Student: What are the two sequences?

The target, an S9 family peptidase from a Gemmatimonadales bacterium, possibly just one domain: MPEPSVGRPNRIAHAAERLEFRYPDGPRDVEAAFVGRDGAVYLISKVRDHQPAAYRIRPDAWKRGKPVVAEAIGKLPIDSGGLGSQVTDAALSPAGDRVAVRTYLAIYLFTLTRQGTLRSLGVGCDAAGLQLQGEGISWLDDRVLVLTSESGFGAPGTIVVLDCATG

The starting minibinder: MIIKIQPFKEDGKWKYRLFPLGEGEEDENGNKDYPLEDWEFDQRDGESDADDLARVLAEARRILYRHARERRRRR

The predicted pose of the binder on its target:
Amino acid sequence: MPEPSVGRPNRIAHAAERLEFRYPDGPRDVEAAFVGRDGAVYLISKVRDHQPAAYRIRPDAWKRGKPVVAEAIGKLPIDSGGLGSQVTDAALSPAGDRVAVRTYLAIYLFTLTRQGTLRSLGVGCDAAGLQLQGEGISWLDDRVLVLTSESGFGAPGTIVVLDCATG
Amino acid sequence: MIIKIQPFKEDGKWKYRLFPLGEGEEDENGNKDYPLEDWEFDQRDGESDADDLARVLAEARRILYRHARERRRRR
Repeated sequence: MPEPSVGRPNRIAHAAERLEFRYPDGPRDVEAAFVGRDGAVYLISKVRDHQPAAYRIRPDAWKRGKPVVAEAIGKLPIDSGGLGSQVTDAALSPAGDRVAVRTYLAIYLFTLTRQGTLRSLGVGCDAAGLQLQGEGISWLDDRVLVLTSESGFGAPGTIVVLDCATG
Repeated sequence: MIIKIQPFKEDGKWKYRLFPLGEGEEDENGNKDYPLEDWEFDQRDGESDADDLARVLAEARRILYRHARERRRRR
């Protein structure tokens, strides 16, 4: 089977941006990703009974033309405690120096250093009960976050705008 | 403050209702207070859905920052 052809008219862009890779410790369920200012792709595993792991794919991996192994960059201090503690999304701030990581229950804040290290700032906000199936997160500016929810049960999704700055 | 934005359709057009919620405001039963009045934003003529949503988000951001300034003054 040849390399999968994906999307035309976007097939060349998808093929140019498509990268085959593996995780160093075996298959992972990942729903959260962001691109750092360094051009690297950061990935955070979705887990329910242990700390999620973070991975990085450096920008030069896209030039190799063959599969790479994502770099494990450590476990994140995000509480594990069932379905509600699963990481659903992550977003880099516009300034590129902070990352918001969303679970079903909370938003965790990290700094992203120039060396590509994620350093925890702890829980920024409680998100429990704000949305029925809230999974998405983005930054509106370097302080204000937008939480999104998919539509469900015949209703459109909701949007929550908040400031998770620690006091 | 948390601002919940509920999109809904009326006469085939998207509208947005904003529910500003005070942080830590709960009644004696643990229910959070809701404002007495809601804000509604209609889609403007000639504006794309994306531009209209961006405007609503900008208004929500403005409200959050104004509230934060007012809390600092009271303290």

And where do they meet?

Tutor: All structures and binding outcomes here come from computation, not measurement. The site includes the target's strand from Ile159 to Asp163 and nearby loop residues, among them Leu140, Asp141, Arg143, Val144 and Pro156. The binder's first strand pairs with that strand through backbone hydrogen bonds, while its helix lies against Ile159, Val161 and the loop around Asp141. Residues numbered up to 75 are the binder's unless I say otherwise; higher numbers are the target's.

Student: With the starting design as the baseline, what do Ile3 to Lys, Gln6 to Asp and Ala60 to Asn do?

Tutor: They are predicted to destabilize the complex greatly, leaving no reliable binding arrangement. In the baseline, Ile3 bonds to Val161 through its backbone, Gln6 grazes Thr158, and Ala60 rests on Val161. A larger, polar Asn may suit that greasy contact poorly, but the three effects can't be separated.

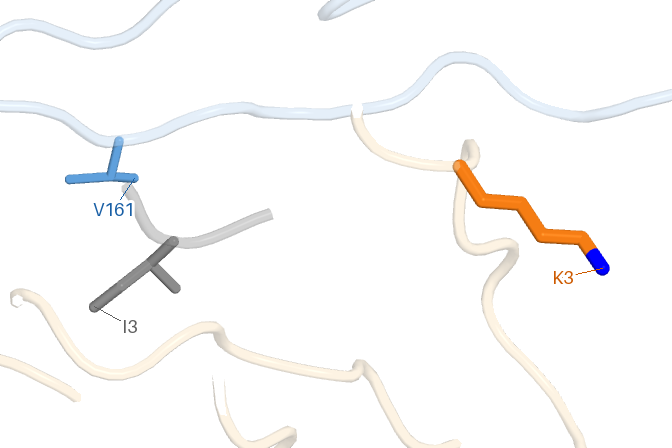
Ile3 to Lys near Val161, with the old side chain gray, the new one orange and target residues blue. Each close-up shows one of several predicted models, with close polar atoms joined by dashes; the text counts only contacts that most of the models share.

Student: What about Tyr65 to Ile?

Tutor: Strong destabilization is predicted, with no dependable pose. Tyr65, on the helix, hydrogen-bonds to Asp141 and lies against it, Arg143 and Val144. Ile is shorter and has neither ring nor hydroxyl, so it probably can't replace those interactions.

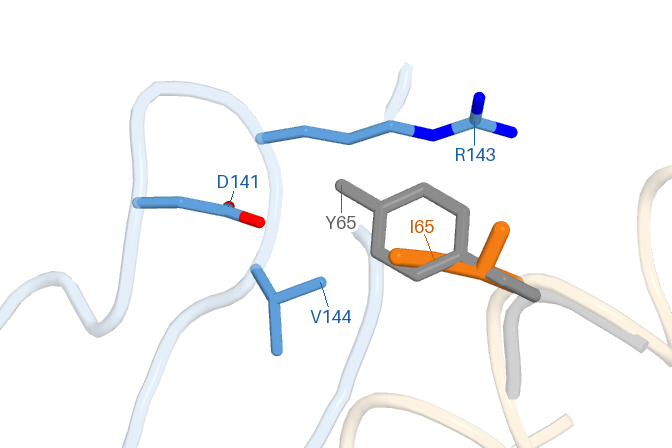
Tyr65 to Ile, with Asp141, Arg143 and Val144.

Student: And Leu53 to Met, Ala60 to Gly and Leu64 to Val?

Tutor: This mutant is predicted to destabilize the complex. Met53 still meets Ile159, but Gly60 only brushes Val161, and Val64 makes glancing contacts where Leu nestled against Val144, Val161 and Leu162. The smaller side chains likely leave the helix loosely seated, despite a new backbone bond from Met1 to Asp163.

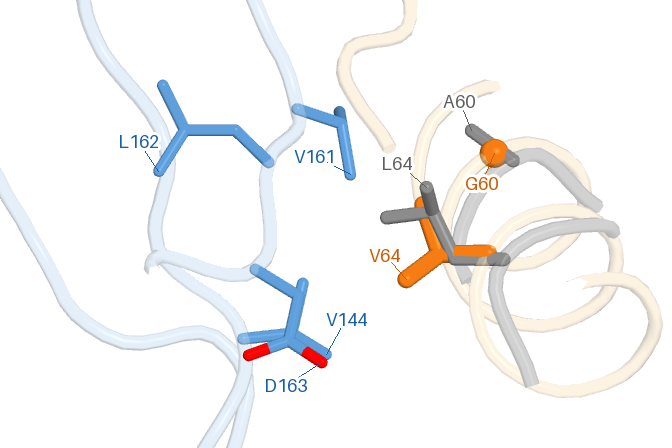
Leu64 to Val and Ala60 to Gly, with Val144, Val161, Leu162 and Asp163.

Student: How do Leu53 to Phe, Ala60 to Glu and Arg61 to Glu fare?

Tutor: The complex is predicted to be far less stable, and its geometry is uncertain. Arg61 forms a salt bridge with Asp141, which Glu would turn into repulsion. Glu60 would also put charge against Val161, and Phe53 would add bulk at Ile159. Any of these could contribute.

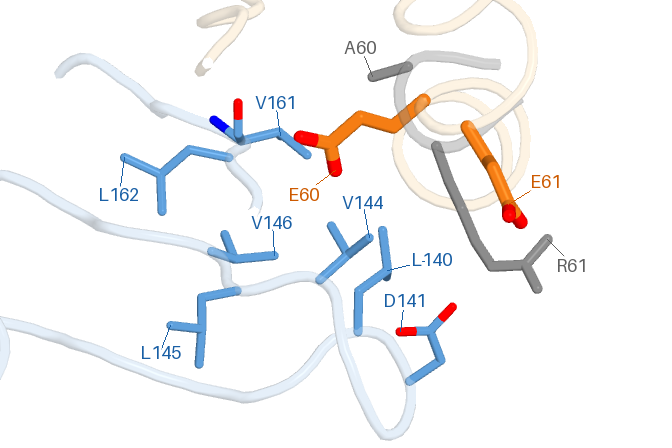
Arg61 to Glu and Ala60 to Glu, with target residues including Leu140, Asp141 and Val161.

Student: What happens with Tyr65 to Phe?

Tutor: It is predicted to destabilize the complex, though less than Ile does, and again no pose is trustworthy. Phe keeps the ring but lacks the hydroxyl. Together, the two mutants suggest that both the ring's packing and the hydrogen bond to Asp141 matter.

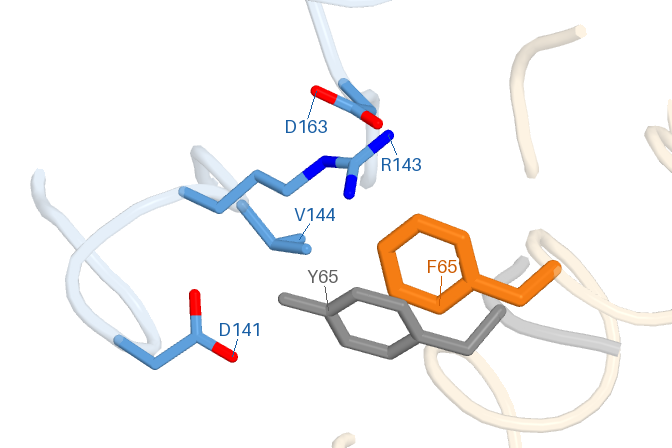
Tyr65 to Phe, with Asp141, Arg143, Val144 and Asp163.

Student: What of Met1 to Gly, Ile2 to Val and Asp52 to Ser?

Tutor: These are predicted to stabilize the complex, and the mutant becomes the baseline. Met1 hardly reached Leu162, whereas Gly1 makes backbone hydrogen bonds to Asp163 and Thr166. Val2 keeps the contact with Leu162, and position 52 has no lasting target contact either way. Longer strand pairing may outweigh Leu64 losing Val144 and Arg72 approaching the like-charged Arg143, but no edit is isolated.

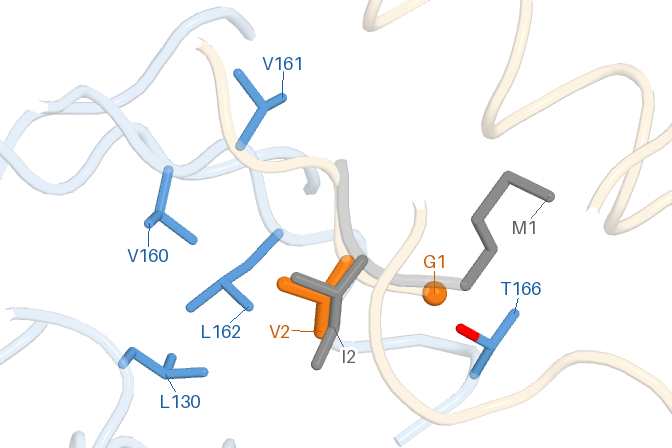
Ile2 to Val and Met1 to Gly, with target residues including Leu162 and Thr166.

Student: Does Arg17 to Asn change anything?

Tutor: Predicted stability is about the same, so the baseline stays. This position is on the binder's second strand, and neither side chain steadily touches the target.

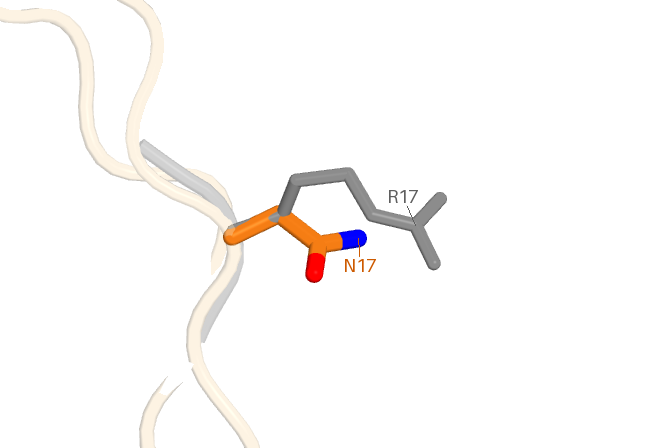
Arg17 to Asn, with no target residue close enough to draw.

Student: How about Leu53 to Met, Leu57 to Gly and Ala68 to Phe?

Tutor: The prediction is a large destabilization, with no clear docking. Leu57 fills space against Leu140 and Val146; Gly would empty it and tends to weaken helices. That is a plausible cause, since Met53 keeps its Ile159 contact in an earlier mutant, but bulky Phe68, replacing an Ala outside the interface, could also interfere.

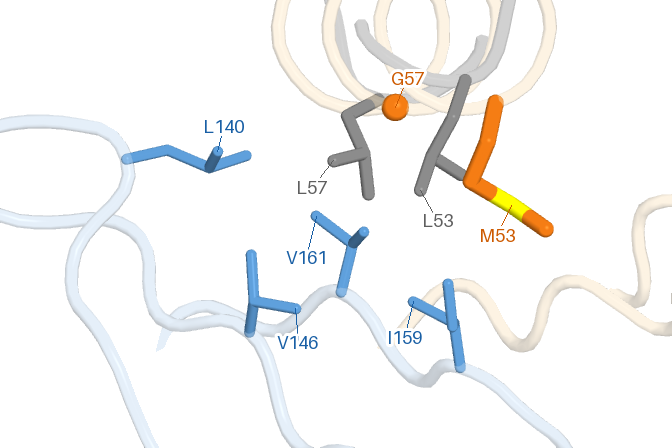
Leu57 to Gly and Leu53 to Met, with Leu140, Val146, Ile159 and Val161.

Student: And Arg61 to Lys?

Tutor: It is predicted to leave stability essentially unchanged and isn't carried forward. Lys keeps the salt bridge to Asp141 and the packing on Leu140, and also reaches Val144. Either long, positive side chain seems to serve.

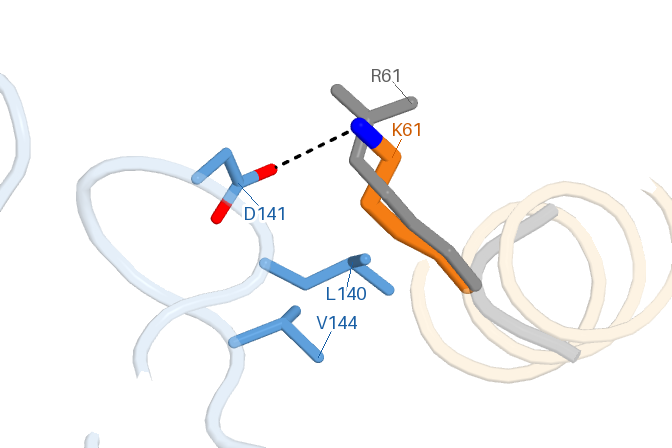
Arg61 to Lys, with Leu140, Asp141 and Val144.

Student: What follows from Ile3 to Met, Leu57 to Glu and Arg71 to Gln?

Tutor: They are predicted to destabilize the complex severely, and the binder can't be placed reliably. Glu57 would bring charge to the nonpolar Leu140 and Val146. It is my main suspect, though an inference: Met3 could still offer its backbone to Val161, and Arg71 only skims Thr166.

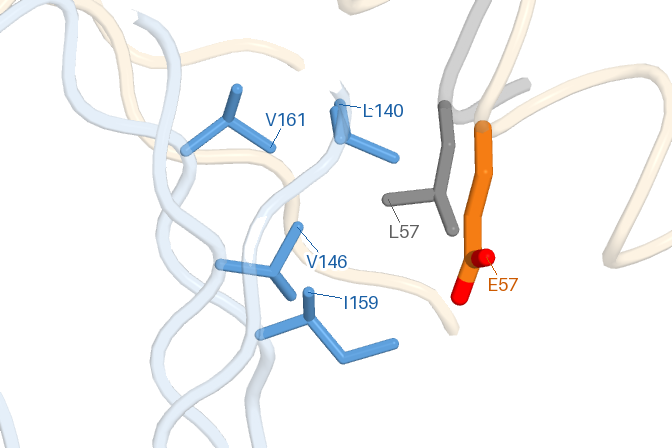
Leu57 to Glu, with Leu140, Val146, Ile159 and Val161.

Student: What does Ile5 to Val do?

Tutor: Little change in stability is predicted, and the baseline stands. Val5 keeps the backbone bond and packing with Ile159 but no longer reaches Val161. Elsewhere, Arg61 gains Val144, while Lys4 loses Thr158 and Leu57 loses Val146. Both Ile and Val branch near the backbone, which suits strands and may explain the tolerance.

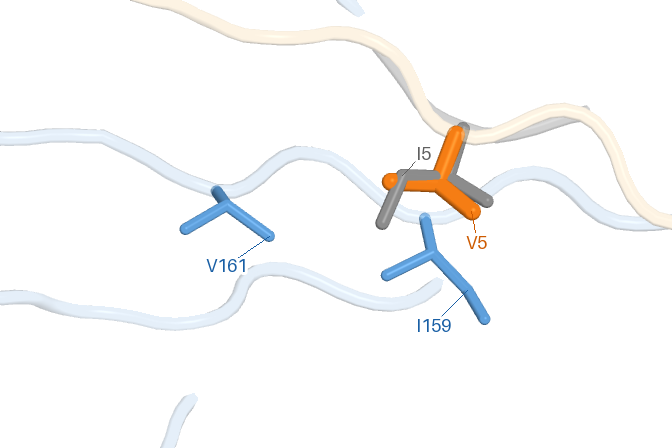
Ile5 to Val, with Ile159 and Val161.

Student: And Ile5 to Ser, Leu64 to Asn and Ala68 to His?

Tutor: This mutant is predicted to be much less stable as a complex, and it docks differently. Ser5 leaves Ile159 for the target's Val35, Asn64 loses Val161 and Leu162, and His68, like Ala, makes no steady contact. Turning two hydrophobic contacts polar probably undermines the original arrangement.

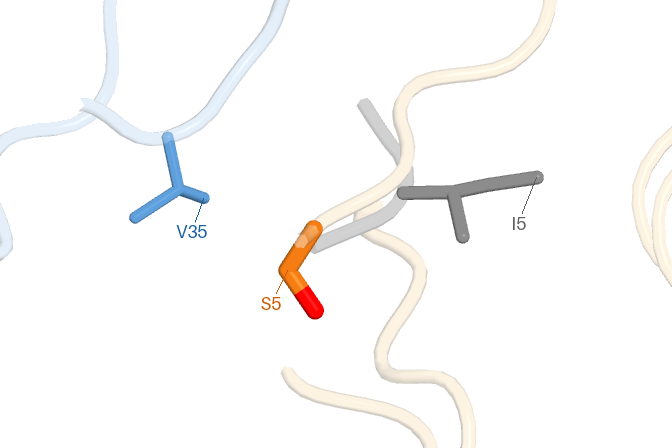
Ile5 to Ser, with the target's Val35.

Student: What about Arg61 to Phe?

Tutor: That edit is predicted to destabilize the complex sharply, leaving the pose unresolved. Phe could in principle pack against Leu140, but it can't form a salt bridge with Asp141. Since Lys is tolerated, the positive charge likely matters, though the rigid ring may also fit badly.

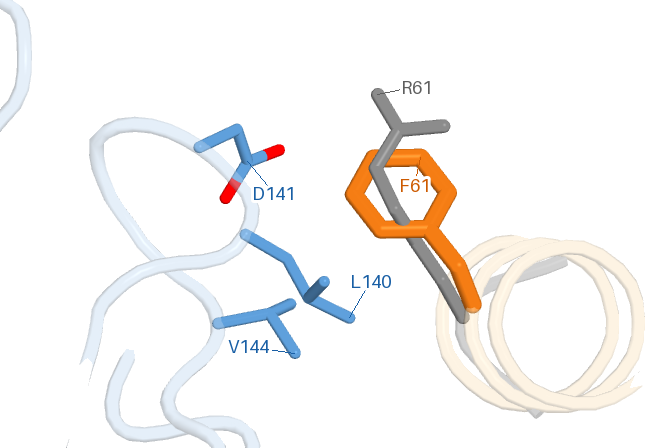
Arg61 to Phe, with Leu140, Asp141 and Val144.

Student: How do Leu57 to Met, Leu64 to Met and Tyr65 to Lys turn out?

Tutor: A major destabilization is predicted. Met57 retains Leu140 and Val146, and Met64 holds Val161 but loses Leu162. Lys65 loses all of Tyr's contacts, despite the acidic Asp141 nearby. That fits the other edits at position 65, although the Met edits may share the responsibility.

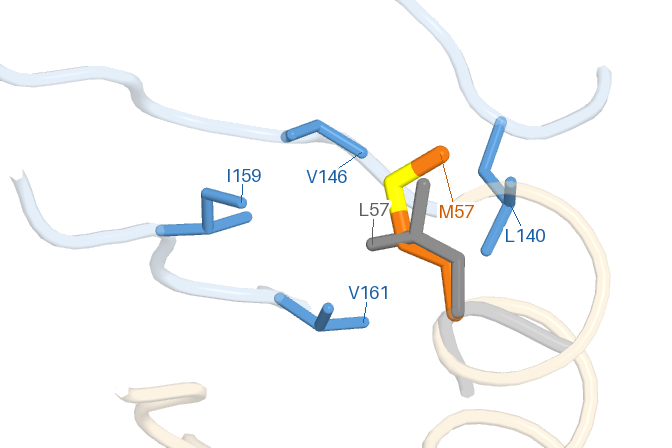
Leu57 to Met, with Leu140, Val146, Ile159 and Val161.

Student: What about Gly1 to Met, Val2 to Thr and Pro7 to Arg?

Tutor: Together they are predicted to destabilize the complex heavily, with no convincing pose. Gly1's bonds to Asp163 and Thr166 are at stake, Thr2 would bring a hydroxyl to Leu162, and Arg7 replaces a rigid Pro that grazes Gly157. The starting design docks with Met1, so that edit alone seems an unlikely explanation.

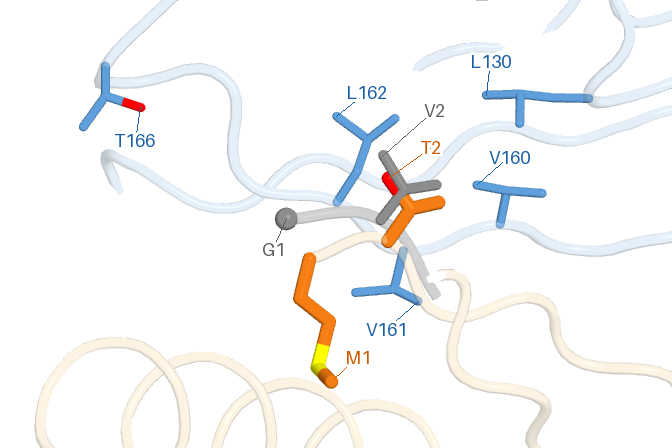
Val2 to Thr and Gly1 to Met, with target residues including Leu162 and Thr166.

Student: And Lys4 to Ile?

Tutor: Stabilization is predicted, making this the new baseline. Lys4 lies against Thr158, whereas Ile4 only lightly touches Thr158, Ile159 and Val160, so the contacts don't readily explain the gain. Ile's preference for strands may steady the binder's pairing edge.

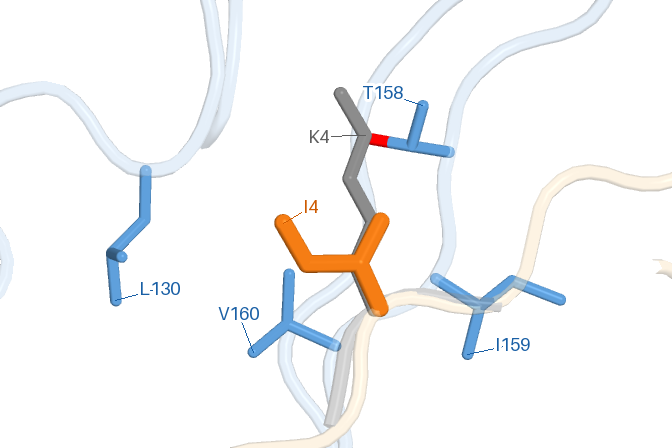
Lys4 to Ile, with Leu130, Thr158, Ile159 and Val160.

Student: What do Gly1 to Lys, Leu64 to Lys and Arg71 to Phe do?

Tutor: They are predicted to destabilize the complex greatly, and no reliable pose emerges. Lys64 would put charge where Leu meets Val161 and Leu162, a likely mismatch. Lys1 might disturb the backbone bond to Asp163, while Arg71 has no steady contact to lose. Their shares remain unknown.

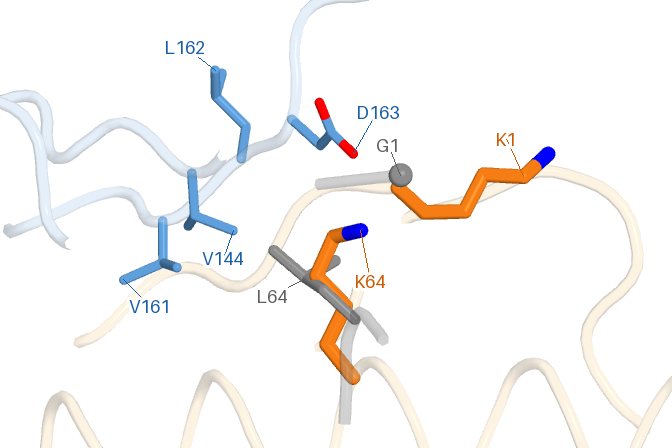
Leu64 to Lys and Gly1 to Lys, with Val144, Val161, Leu162 and Asp163.

Student: And Ile3 to Val, Ile5 to Val and Asp38 to Glu?

Tutor: The combination is predicted to stabilize the complex and becomes the baseline. Val3 and Val5 keep their backbone bonds to Val161 and Ile159, and loop position 38 makes no steady target contact. Ile4 now packs against Val160 and Leu64 against Asp163, while Leu57 loses Val146, and Arg61 and Tyr65 lose their packing on Asp141 but keep their polar bonds. The strand may sit more snugly, but no single edit can be credited; Val5 alone is neutral on an earlier baseline.

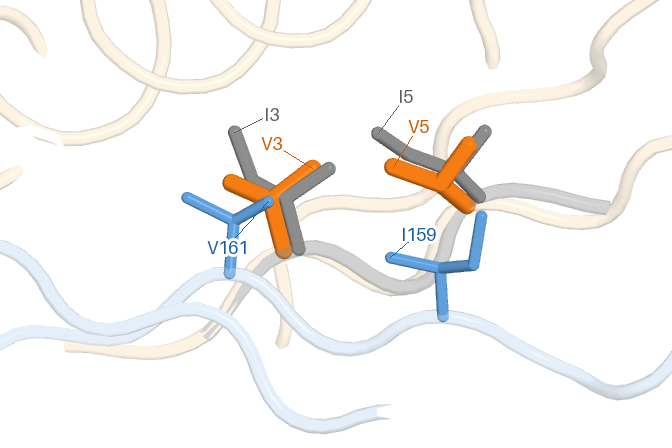
Ile5 to Val and Ile3 to Val, with Ile159 and Val161.

Student: Which design is best overall?

Tutor: That latest mutant, whose complex is confidently modelled and predicted to be far more stable than the starting one. It carries Gly1, Val2, Val3, Ile4, Val5, Glu38 and Ser52.

Its sequence is: GVVIVQPFKEDGKWKYRLFPLGEGEEDENGNKDYPLEEWEFDQRDGESDADSLARVLAEARRILYRHARERRRRR

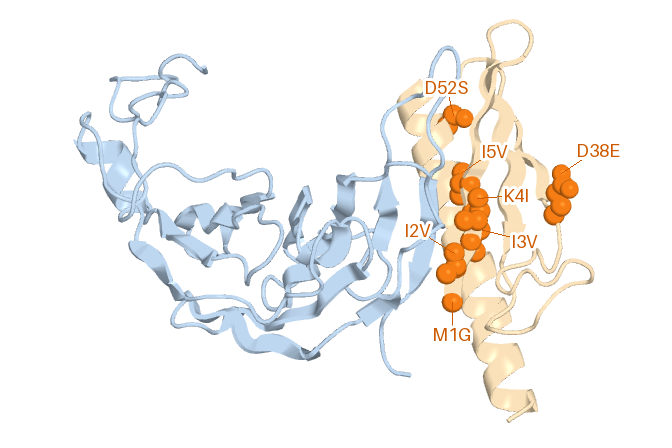
The whole final complex, with the target pale blue, the binder pale orange and side chains that differ from the start as orange spheres.

Student: So what does this target want from a binder?

Tutor: The predictions favor a strand whose positions 1, 3 and 5 bond through the backbone to Asp163, Val161 and Ile159, with Gly first and branched hydrophobic residues after it, notably Ile4 beside Val160. Pro7 and Trp14 cover Pro156 in the best model, though their contributions aren't isolated.

On the helix, they favor nonpolar Leu53, Leu57, Ala60 and Leu64 against Ile159, Leu140, Val161 and Leu162, respectively. Single edits give the clearest evidence around Asp141: Arg or Lys at 61 for the salt bridge, and Tyr at 65 for its ring and hydroxyl.

They argue against losing either bond to Asp141. They also disfavor making the helix's hydrophobic face smaller, polar or charged, though that advice rests on mutants with several edits at once.